The target, a DUF4248 domain-containing protein from Bacteroides, posed a problem of mixed chemistry. At the site considered, aromatic and aliphatic side chains lay beside glutamates and exposed backbone, so a nanobody had to cover nonpolar surface while leaving polar groups either paired or in water. All structures and binding changes described here were computational predictions, and none was observed experimentally.

Target sequence: MKGTDSTEEFRIRSYGKGELALMYFPGKTPKVAGKSFKKFVDEHPGLRDSLAKTGLKPLSRTYTPAQVRLIVEALGEP

Starting nanobody: EVQLVESGGGLVQAGGSLRLFCAASGFTFSEYAMAWLRQAPGKRREWVATILSDGRTKYADSVKDRFTISRDNAKNTVSLQMNSLKPEDTAIYFCARGKFPFFFKKEENYAYWGQGTQVTVSS

Predicted structure:
Amino acid sequence: MKGTDSTEEFRIRSYGKGELALMYFPGKTPKVAGKSFKKFVDEHPGLRDSLAKTGLKPLSRTYTPAQVRLIVEALGEP
Amino acid sequence: EVQLVESGGGLVQAGGSLRLFCAASGFTFSEYAMAWLRQAPGKRREWVATILSDGRTKYADSVKDRFTISRDNAKNTVSLQMNSLKPEDTAIYFCARGKFPFFFKKEENYAYWGQGTQVTVSS
Repeated sequence: MKGTDSTEEFRIRSYGKGELALMYFPGKTPKVAGKSFKKFVDEHPGLRDSLAKTGLKPLSRTYTPAQVRLIVEALGEP
Repeated sequence: EVQLVESGGGLVQAGGSLRLFCAASGFTFSEYAMAWLRQAPGKRREWVATILSDGRTKYADSVKDRFTISRDNAKNTVSLQMNSLKPEDTAIYFCARGKFPFFFKKEENYAYWGQGTQVTVSS
């Protein structure tokens, strides 16, 4: 069934960076989803800085719940 | 330059149906989630439904299973099919787009709005 209602609530928790990117771009490969998601983070005024203040590093593989909250407040939920 | 124009509002009896349309221009429509919000007299605007760019849909509990949001990326339109209408559905309905392309529930995250279309449901 195409267009199935997505009624499941998005939960604030730890997510893998690839995991979260694929939630935002579910029809993409992991590489493309990651690249697409990074574009929106970089283009948002202030989100990258806010994430850096929480200690997020470029090589981190996961987001903390606090970082996930910042992301969804800035960009919206997947 | 973003423009959203709603149409299709009107007066309908309880239990009836109505279909709203929103024509969008001035942005890459296919890349953005689109939403309907509504404002009943004396209340704040509340989120009703969202359709994401990939076609996934989300609904407020109060309209789930009665309302269906859809989009046509070729025509840059969003529609809201409203079935089993109740008097409490009476409101001005707004087509809206957020500052960013994904899902927001809160009114303050929507930067672009149409002028709204009145839906009145009589008992």

Residues were numbered sequentially along each chain, not by an antibody convention. Initially, binder residues 100 to 104 in CDR3 met the target around Tyr24, Phe25, Phe40 and the C-terminus, while CDR2 supplied hydrogen bonds. Each mutant was made from the incumbent, the best design so far.

## Mutant 1: Asn109Tyr

Set against the starting design, Asn109Tyr was predicted to bind less well. In CDR3, Asn109 had made no stable target contact. The tyrosine rested against target Glu73, while binder Phe100 gained target Phe40 and binder Phe104 lost target Ala74. An aromatic ring beside a charged side chain may have offered little in return for that rearrangement.

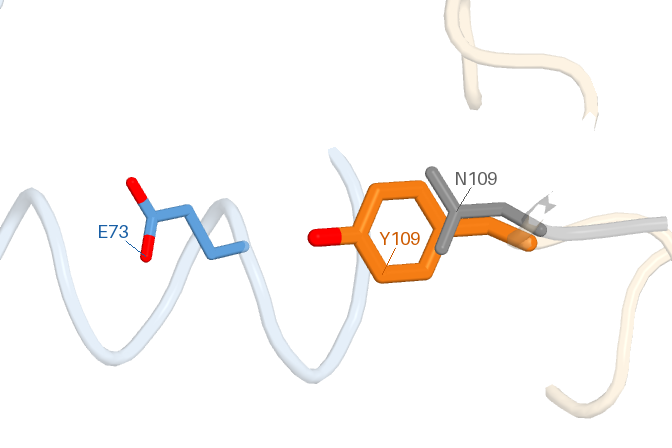
Asn109Tyr beside target Glu73, with the old side chain in gray, the new one in orange and the target in blue. Only one of the repeated predictions is pictured each time, with dashes for its possible hydrogen bonds; some don't hold up in repeat predictions, and the text doesn't count them.

## Mutant 2: Phe104Glu

The model suggested that Phe104Glu enhanced recognition of the target. This CDR3 ring had covered target Ala74, Leu75 and Gly76, whereas glutamate only grazed Gly76. Binder Phe100 gained target Phe40, and binder Lys58 moved its hydrogen bond from the backbone of target Pro78 to that of Glu8. Binder Arg56 and Phe102 lost target Met23 and Gly76, respectively.

These contacts did not readily explain the gain, although a largely exposed position could suit a charged residue. The mutant became the incumbent.

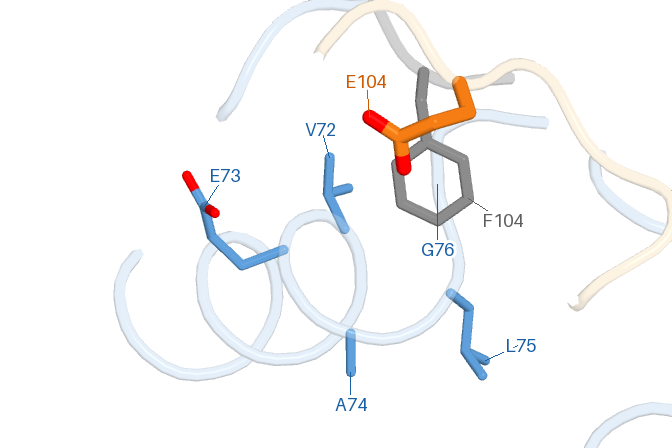
Phe104Glu alongside target residues Val72 to Gly76.

## Mutant 3: Phe100Lys

As a result of Phe100Lys, predicted affinity fell. The CDR3 phenylalanine had lain against target Phe40, His44 and Leu75. In a shifted pose, lysine ran along target Glu73 to Gly76 and hydrogen-bonded to the Glu73 backbone. Binder Arg56 engaged target Tyr24 and Pro26, and binder Lys58 returned from target Glu8 to Pro78. In this background, the new interactions apparently did not repay the lost aromatic packing.

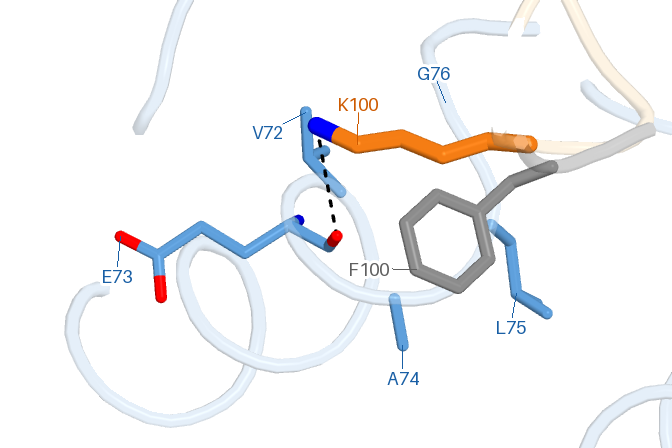
Phe100Lys near target Val72 to Gly76, with the old binder superposed on the new pose.

## Mutant 4: Phe100Trp/Phe102Leu/Lys106Pro

The computed verdict on Phe100Trp/Phe102Leu/Lys106Pro was a large loss. Binder Phe100 and Phe102 had shared target Phe40 and Leu75, with Phe102 also reaching Tyr24 and Phe25, while binder Lys106 only brushed target Glu73. The mutant could not be placed reliably. Reshaped packing or a proline constraint on CDR3 could have been responsible, but the swaps were not separated.

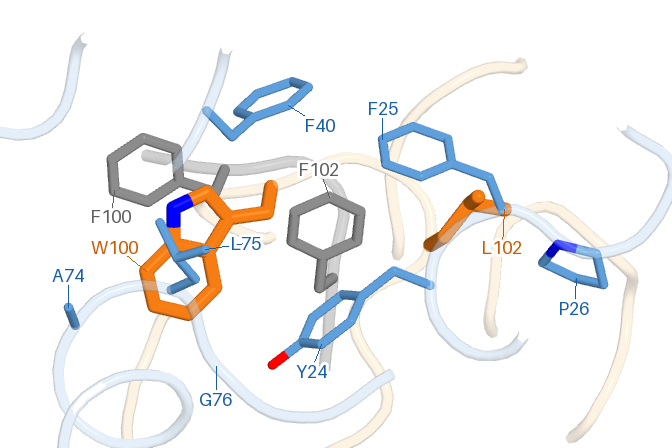
Phe100Trp/Phe102Leu overlaid on the earlier pose, near target Tyr24, Phe25, Phe40 and Leu75.

## Mutant 5: Leu52Glu/Thr57Tyr/Phe103His

Compared with the incumbent, Leu52Glu/Thr57Tyr/Phe103His was far inferior in modelled binding. In CDR2, Leu52 had skimmed target Pro78 and Thr57 had no lasting partner. In CDR3, Phe103 had held target Glu77 through packing and a backbone hydrogen bond. No dependable pose emerged. Placing a carboxylate near the acidic target terminus was one possible cause among the three swaps.

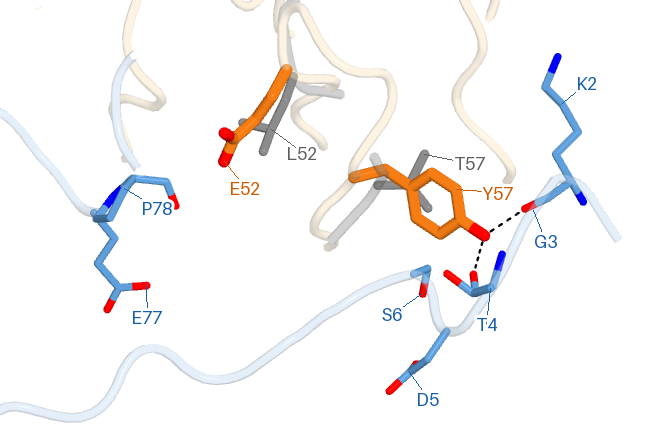
Leu52Glu/Thr57Tyr with target Lys2 to Ser6, Glu77 and Pro78.

## Mutant 6: Phe103Trp

The model indicated that Phe103Trp severely hindered recognition. Phe103 had paired its backbone with target Glu77 and lain against that residue, whereas the mutant had no well-defined placement. Tryptophan can make the same backbone bond, so its larger ring may have prevented this stretch of CDR3 from seating.

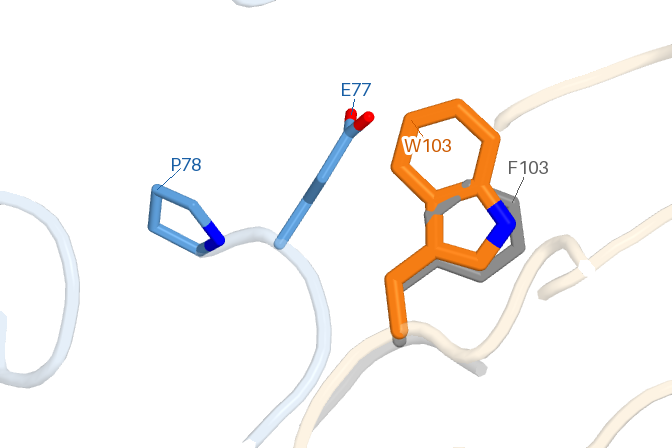
Phe103Trp next to target Glu77 and Pro78.

## Mutant 7: Ala33Val

With Ala33Val, much of the predicted affinity was lost. Ala33, in CDR1, had no persistent target contact, yet the mutant yielded no trustworthy pose. The contacts offered no explanation, leaving an indirect effect on the loops of this particular incumbent as a possibility.

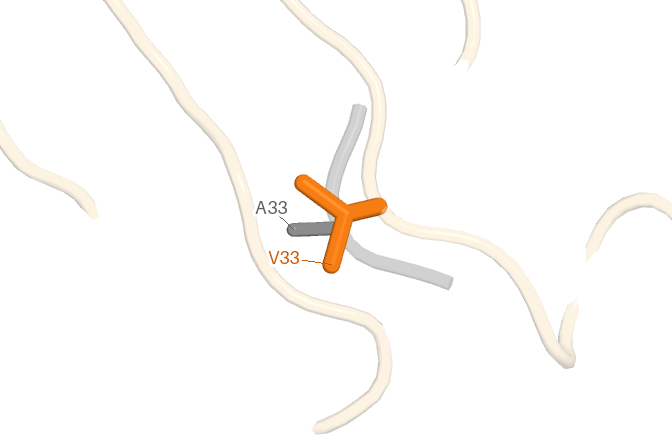
Ala33Val, with no target residue near enough to show.

## Mutant 8: Ala111Asp

Evaluation of Ala111Asp returned a large predicted loss. Neither residue at this CDR3 position engaged the target consistently, so direct contacts did not account for it. The added charge may have acted through neighbouring binder residues.

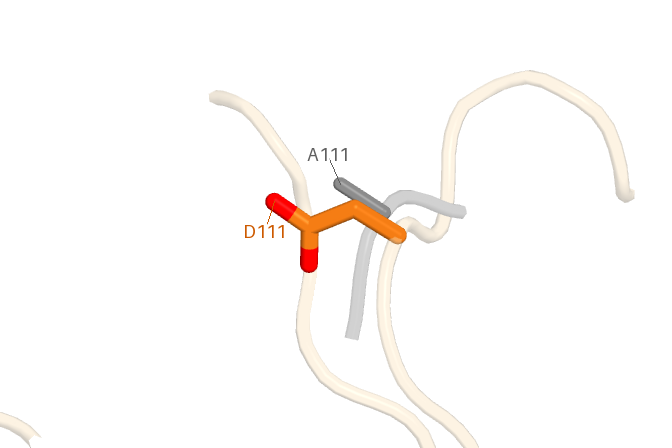
Ala111Asp, with no target residue within drawing range.

## Mutant 9: Pro101Leu

Against the incumbent, Pro101Leu showed far weaker computed binding. Pro101 had rested on target Phe40, and the leucine mutant could not be positioned with confidence. Because both residues are nonpolar, the result suggested that the compact shape or backbone restraint of proline mattered to CDR3.

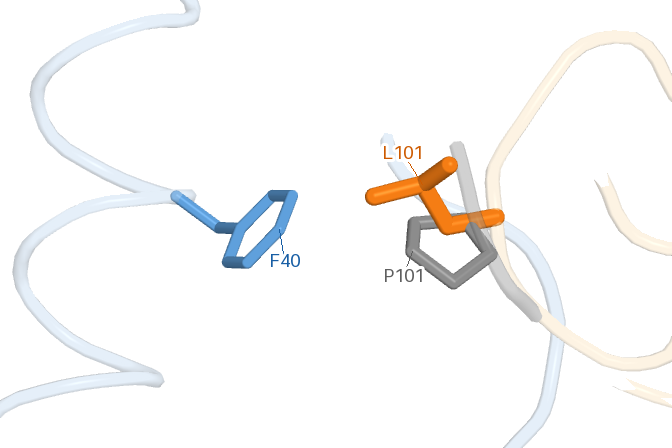
Pro101Leu beside target Phe40.

## Mutant 10: Lys58Asp

According to the model, Lys58Asp greatly impaired recognition. This CDR2 lysine had donated a hydrogen bond to the backbone of target Glu8, and no reliable complex was obtained without it. Aspartate is shorter and its side chain cannot donate that bond. It may also have been repelled by target Glu8 and Glu9.

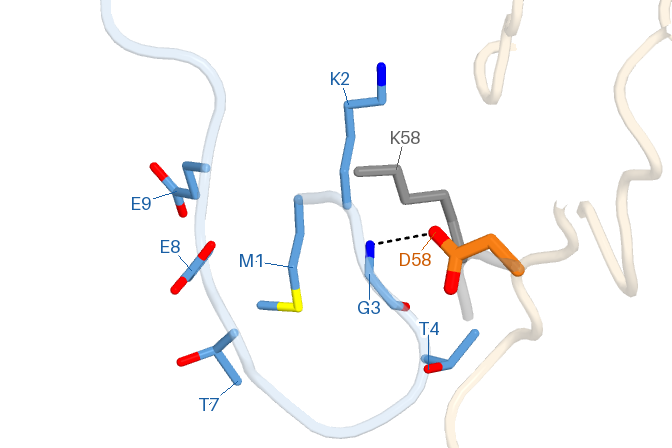
Lys58Asp with N-terminal target residues including Thr7, Glu8 and Glu9.

## Mutant 11: Lys99Leu/Phe100Lys/Ala111Asp

Through Lys99Leu/Phe100Lys/Ala111Asp, predicted affinity was gained. The pose shifted as in mutant 3. Position 100 left target Phe40 and His44, lay along Glu73 to Gly76 and hydrogen-bonded to the Glu73 backbone, near a helix end where free carbonyls can suit lysine. Binder Arg56 bonded to the target Tyr24 backbone and touched Pro26, while binder Lys58 switched from target Glu8 to Pro78.

CDR3 positions 99 and 111 had no stable target contact before or after. Since Phe100Lys and Ala111Asp had each been unfavorable alone, the benefit appeared to depend on context, perhaps the distribution of charge within the loop. Lys99Leu was never isolated and could not be given the credit. All three swaps joined Phe104Glu in the new incumbent.

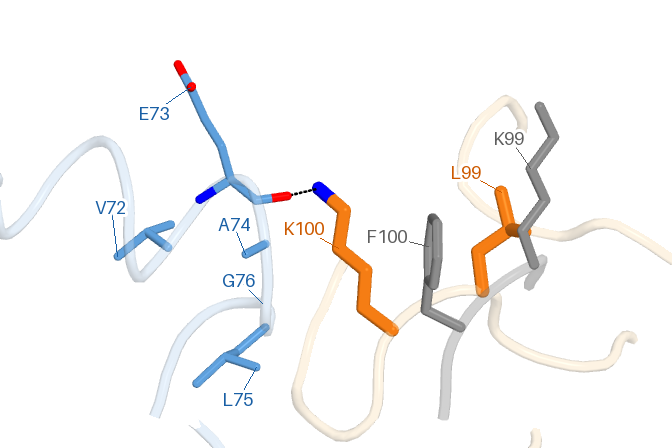
Lys99Leu/Phe100Lys near target Val72 to Gly76, with the old binder superposed on the new pose.

## Mutant 12: Arg56Asp/Phe102Asn/Phe103Pro

For Arg56Asp/Phe102Asn/Phe103Pro, the predicted verdict was a heavy loss. Binder Arg56 had bonded to target Tyr24, Phe102 had occupied the nonpolar patch, and Phe103 had paired with the target Glu77 backbone. No credible pose remained. Each swap was a plausible cause: aspartate reversed a charge, asparagine removed a ring, and proline eliminated a backbone NH.

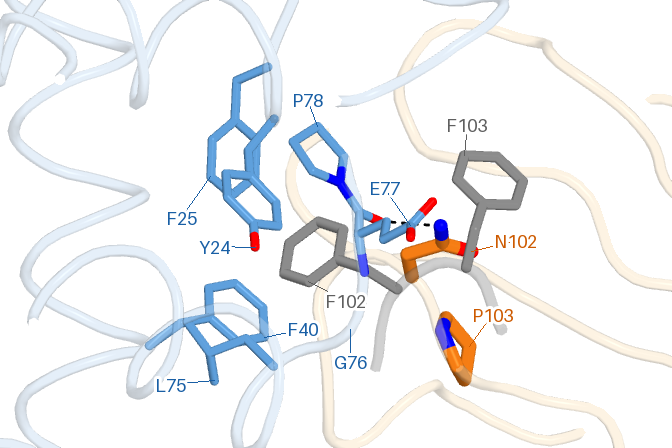
Phe102Asn/Phe103Pro among target Tyr24, Phe25, Phe40 and Leu75 to Pro78.

## Mutant 13: Phe102Val

Set against the incumbent, Phe102Val was predicted to bind far less well. Phe102 had contacted target Tyr24, Phe25, Phe40, Leu75 and Gly76, with a backbone hydrogen bond to Leu75. Valine retained only Tyr24 and Gly76, probably being too short to span the patch.

The pose moved, and binder Glu31 gained a hydrogen bond to target Ser36 and a salt bridge to Lys39, while binder Tyr32 reached target Phe40. These CDR1 contacts came alongside further losses: the hydrogen bonds of binder Arg56 and Lys58, and the contact of Lys100 with target Gly76.

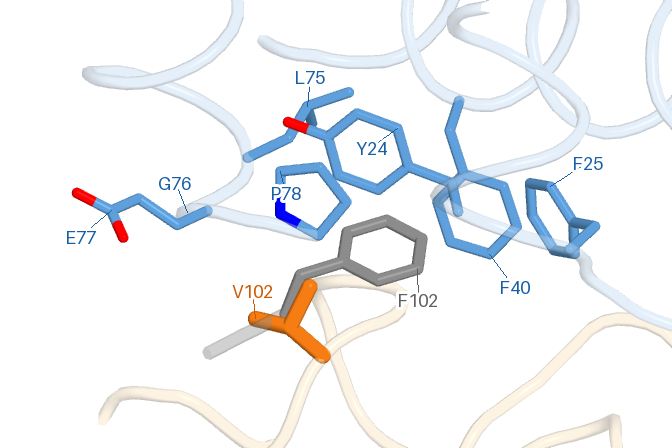
Phe102Val facing target Tyr24, Phe25, Phe40 and Leu75 to Pro78.

## Mutant 14: Lys100Ile/Pro101Glu/Phe102Ile

Modelling suggested that Lys100Ile/Pro101Glu/Phe102Ile sharply reduced recognition. Binder Lys100 had bonded to target Glu73, and binder Pro101 and Phe102 had both covered target Phe40 and Leu75. The placement of the mutant was uncertain. It lacked a donor and an aromatic ring and carried a charge at a nonpolar contact, effects that could not be disentangled.

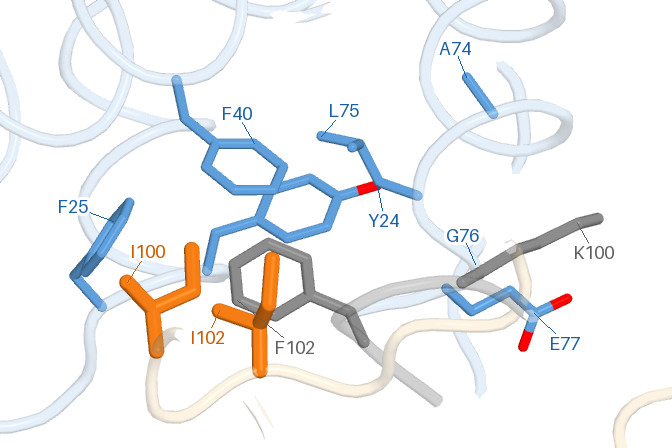
Lys100Ile/Phe102Ile with target Tyr24, Phe25, Phe40 and Ala74 to Glu77.

## Mutant 15: Ala33Val

As a result of Ala33Val, predicted affinity rose. Neither alanine nor valine held a target contact, and the only change, binder Glu104 leaving target Gly76, did not explain the gain. The same CDR1 swap had been strongly unfavorable before Lys99Leu/Phe100Lys/Ala111Asp, so valine may have fitted only the altered CDR3 or the shifted pose. This mutant became the incumbent.

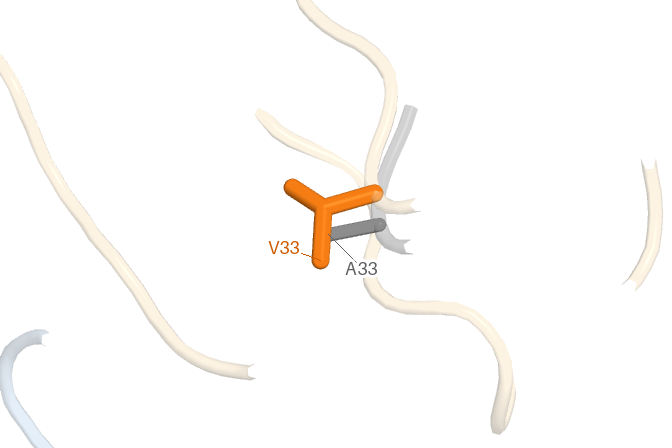
Ala33Val, with no target residue close enough to appear.

## Mutant 16: Asn109Asp

The computed verdict on Asn109Asp was a loss. Neither side chain made a sustained target contact, leaving the cause unresolved. Tyrosine had also been unfavorable here, which hinted that asparagine helped to organize CDR3 itself.

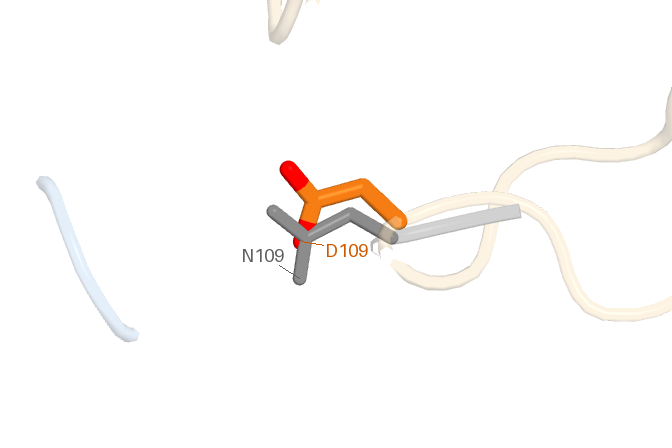
Asn109Asp, with no target residue near enough to draw.

## Mutant 17: Arg56Leu/Lys100Trp/Phe103Lys

Relative to the incumbent, Arg56Leu/Lys100Trp/Phe103Lys had far poorer predicted binding. The original residues had hydrogen-bonded to the backbone of target Tyr24, Glu73 and Glu77, respectively, and the mutant gave no convincing pose. Two side-chain donors disappeared together with the ring that lay on target Glu77 and Pro78, so no single swap could be blamed.

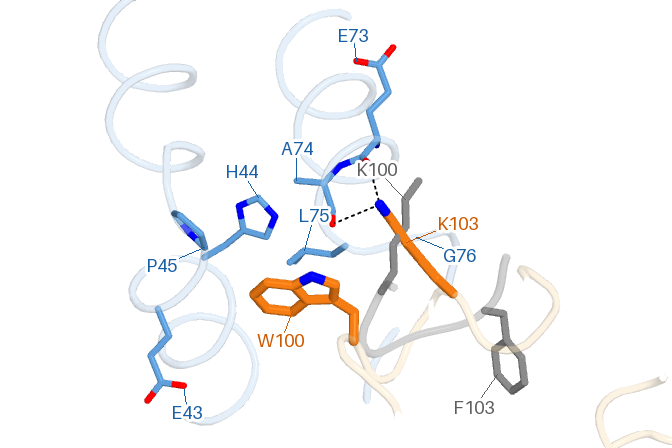
Lys100Trp/Phe103Lys with target Glu43 to Pro45 and Glu73 to Gly76.

## Mutant 18: Gly98Ser

The model suggested that Gly98Ser left recognition essentially unchanged. This CDR3 position had no regular target partner with either residue and apparently had room for a small side chain. The swap was not carried forward.

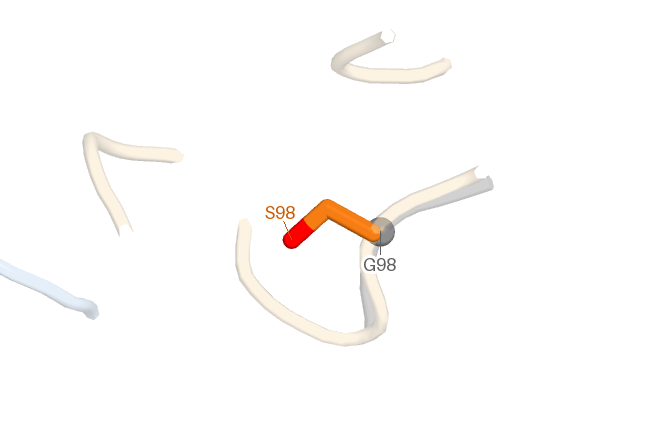
Gly98Ser, with no target residue close enough to include.

## Final design and preferences of the site

The best design was mutant 15, which carried Ala33Val/Lys99Leu/Phe100Lys/Phe104Glu/Ala111Asp. It was predicted to bind far better than the starting nanobody, and its interface was modelled with confidence.

Final sequence: EVQLVESGGGLVQAGGSLRLFCAASGFTFSEYVMAWLRQAPGKRREWVATILSDGRTKYADSVKDRFTISRDNAKNTVSLQMNSLKPEDTAIYFCARGLKPFFEKKEENYDYWGQGTQVTVSS

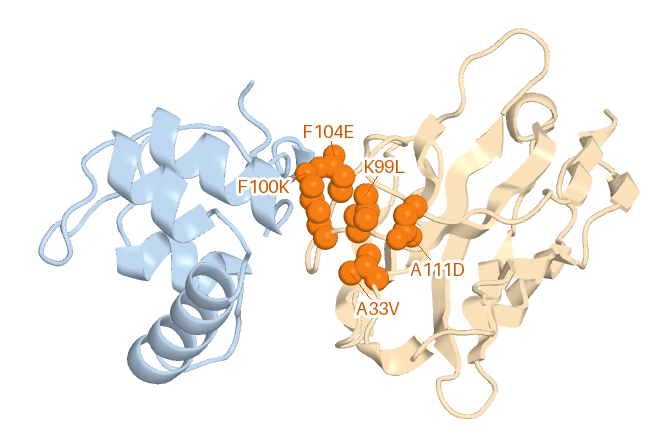
The final complex, with the target in pale blue, the binder in pale orange and side chains that differ from the start as orange spheres.

The predictions favored a nonpolar CDR3 core: compact Pro101 against target Phe40 and Leu75, Phe102 across target Tyr24, Phe25, Phe40, Leu75 and Gly76, and Phe103 along target Glu77 and Pro78. Both phenylalanines also paired with the target backbone. Around this core, they favored long, positively charged donors, with binder Arg56, Lys58 and Lys100 bonding to the backbone of target Tyr24, Pro78 and Glu73, respectively. At the margin, glutamate was preferred to phenylalanine at binder position 104.

Some preferences were conditional: binder Lys100 was favored alongside Leu99 and Asp111, and Val33 only once those three were present. The predictions argued against shrinking Phe102, enlarging Phe103, exchanging Pro101 for leucine, making Lys58 acidic, or replacing Asn109 with tyrosine or aspartate.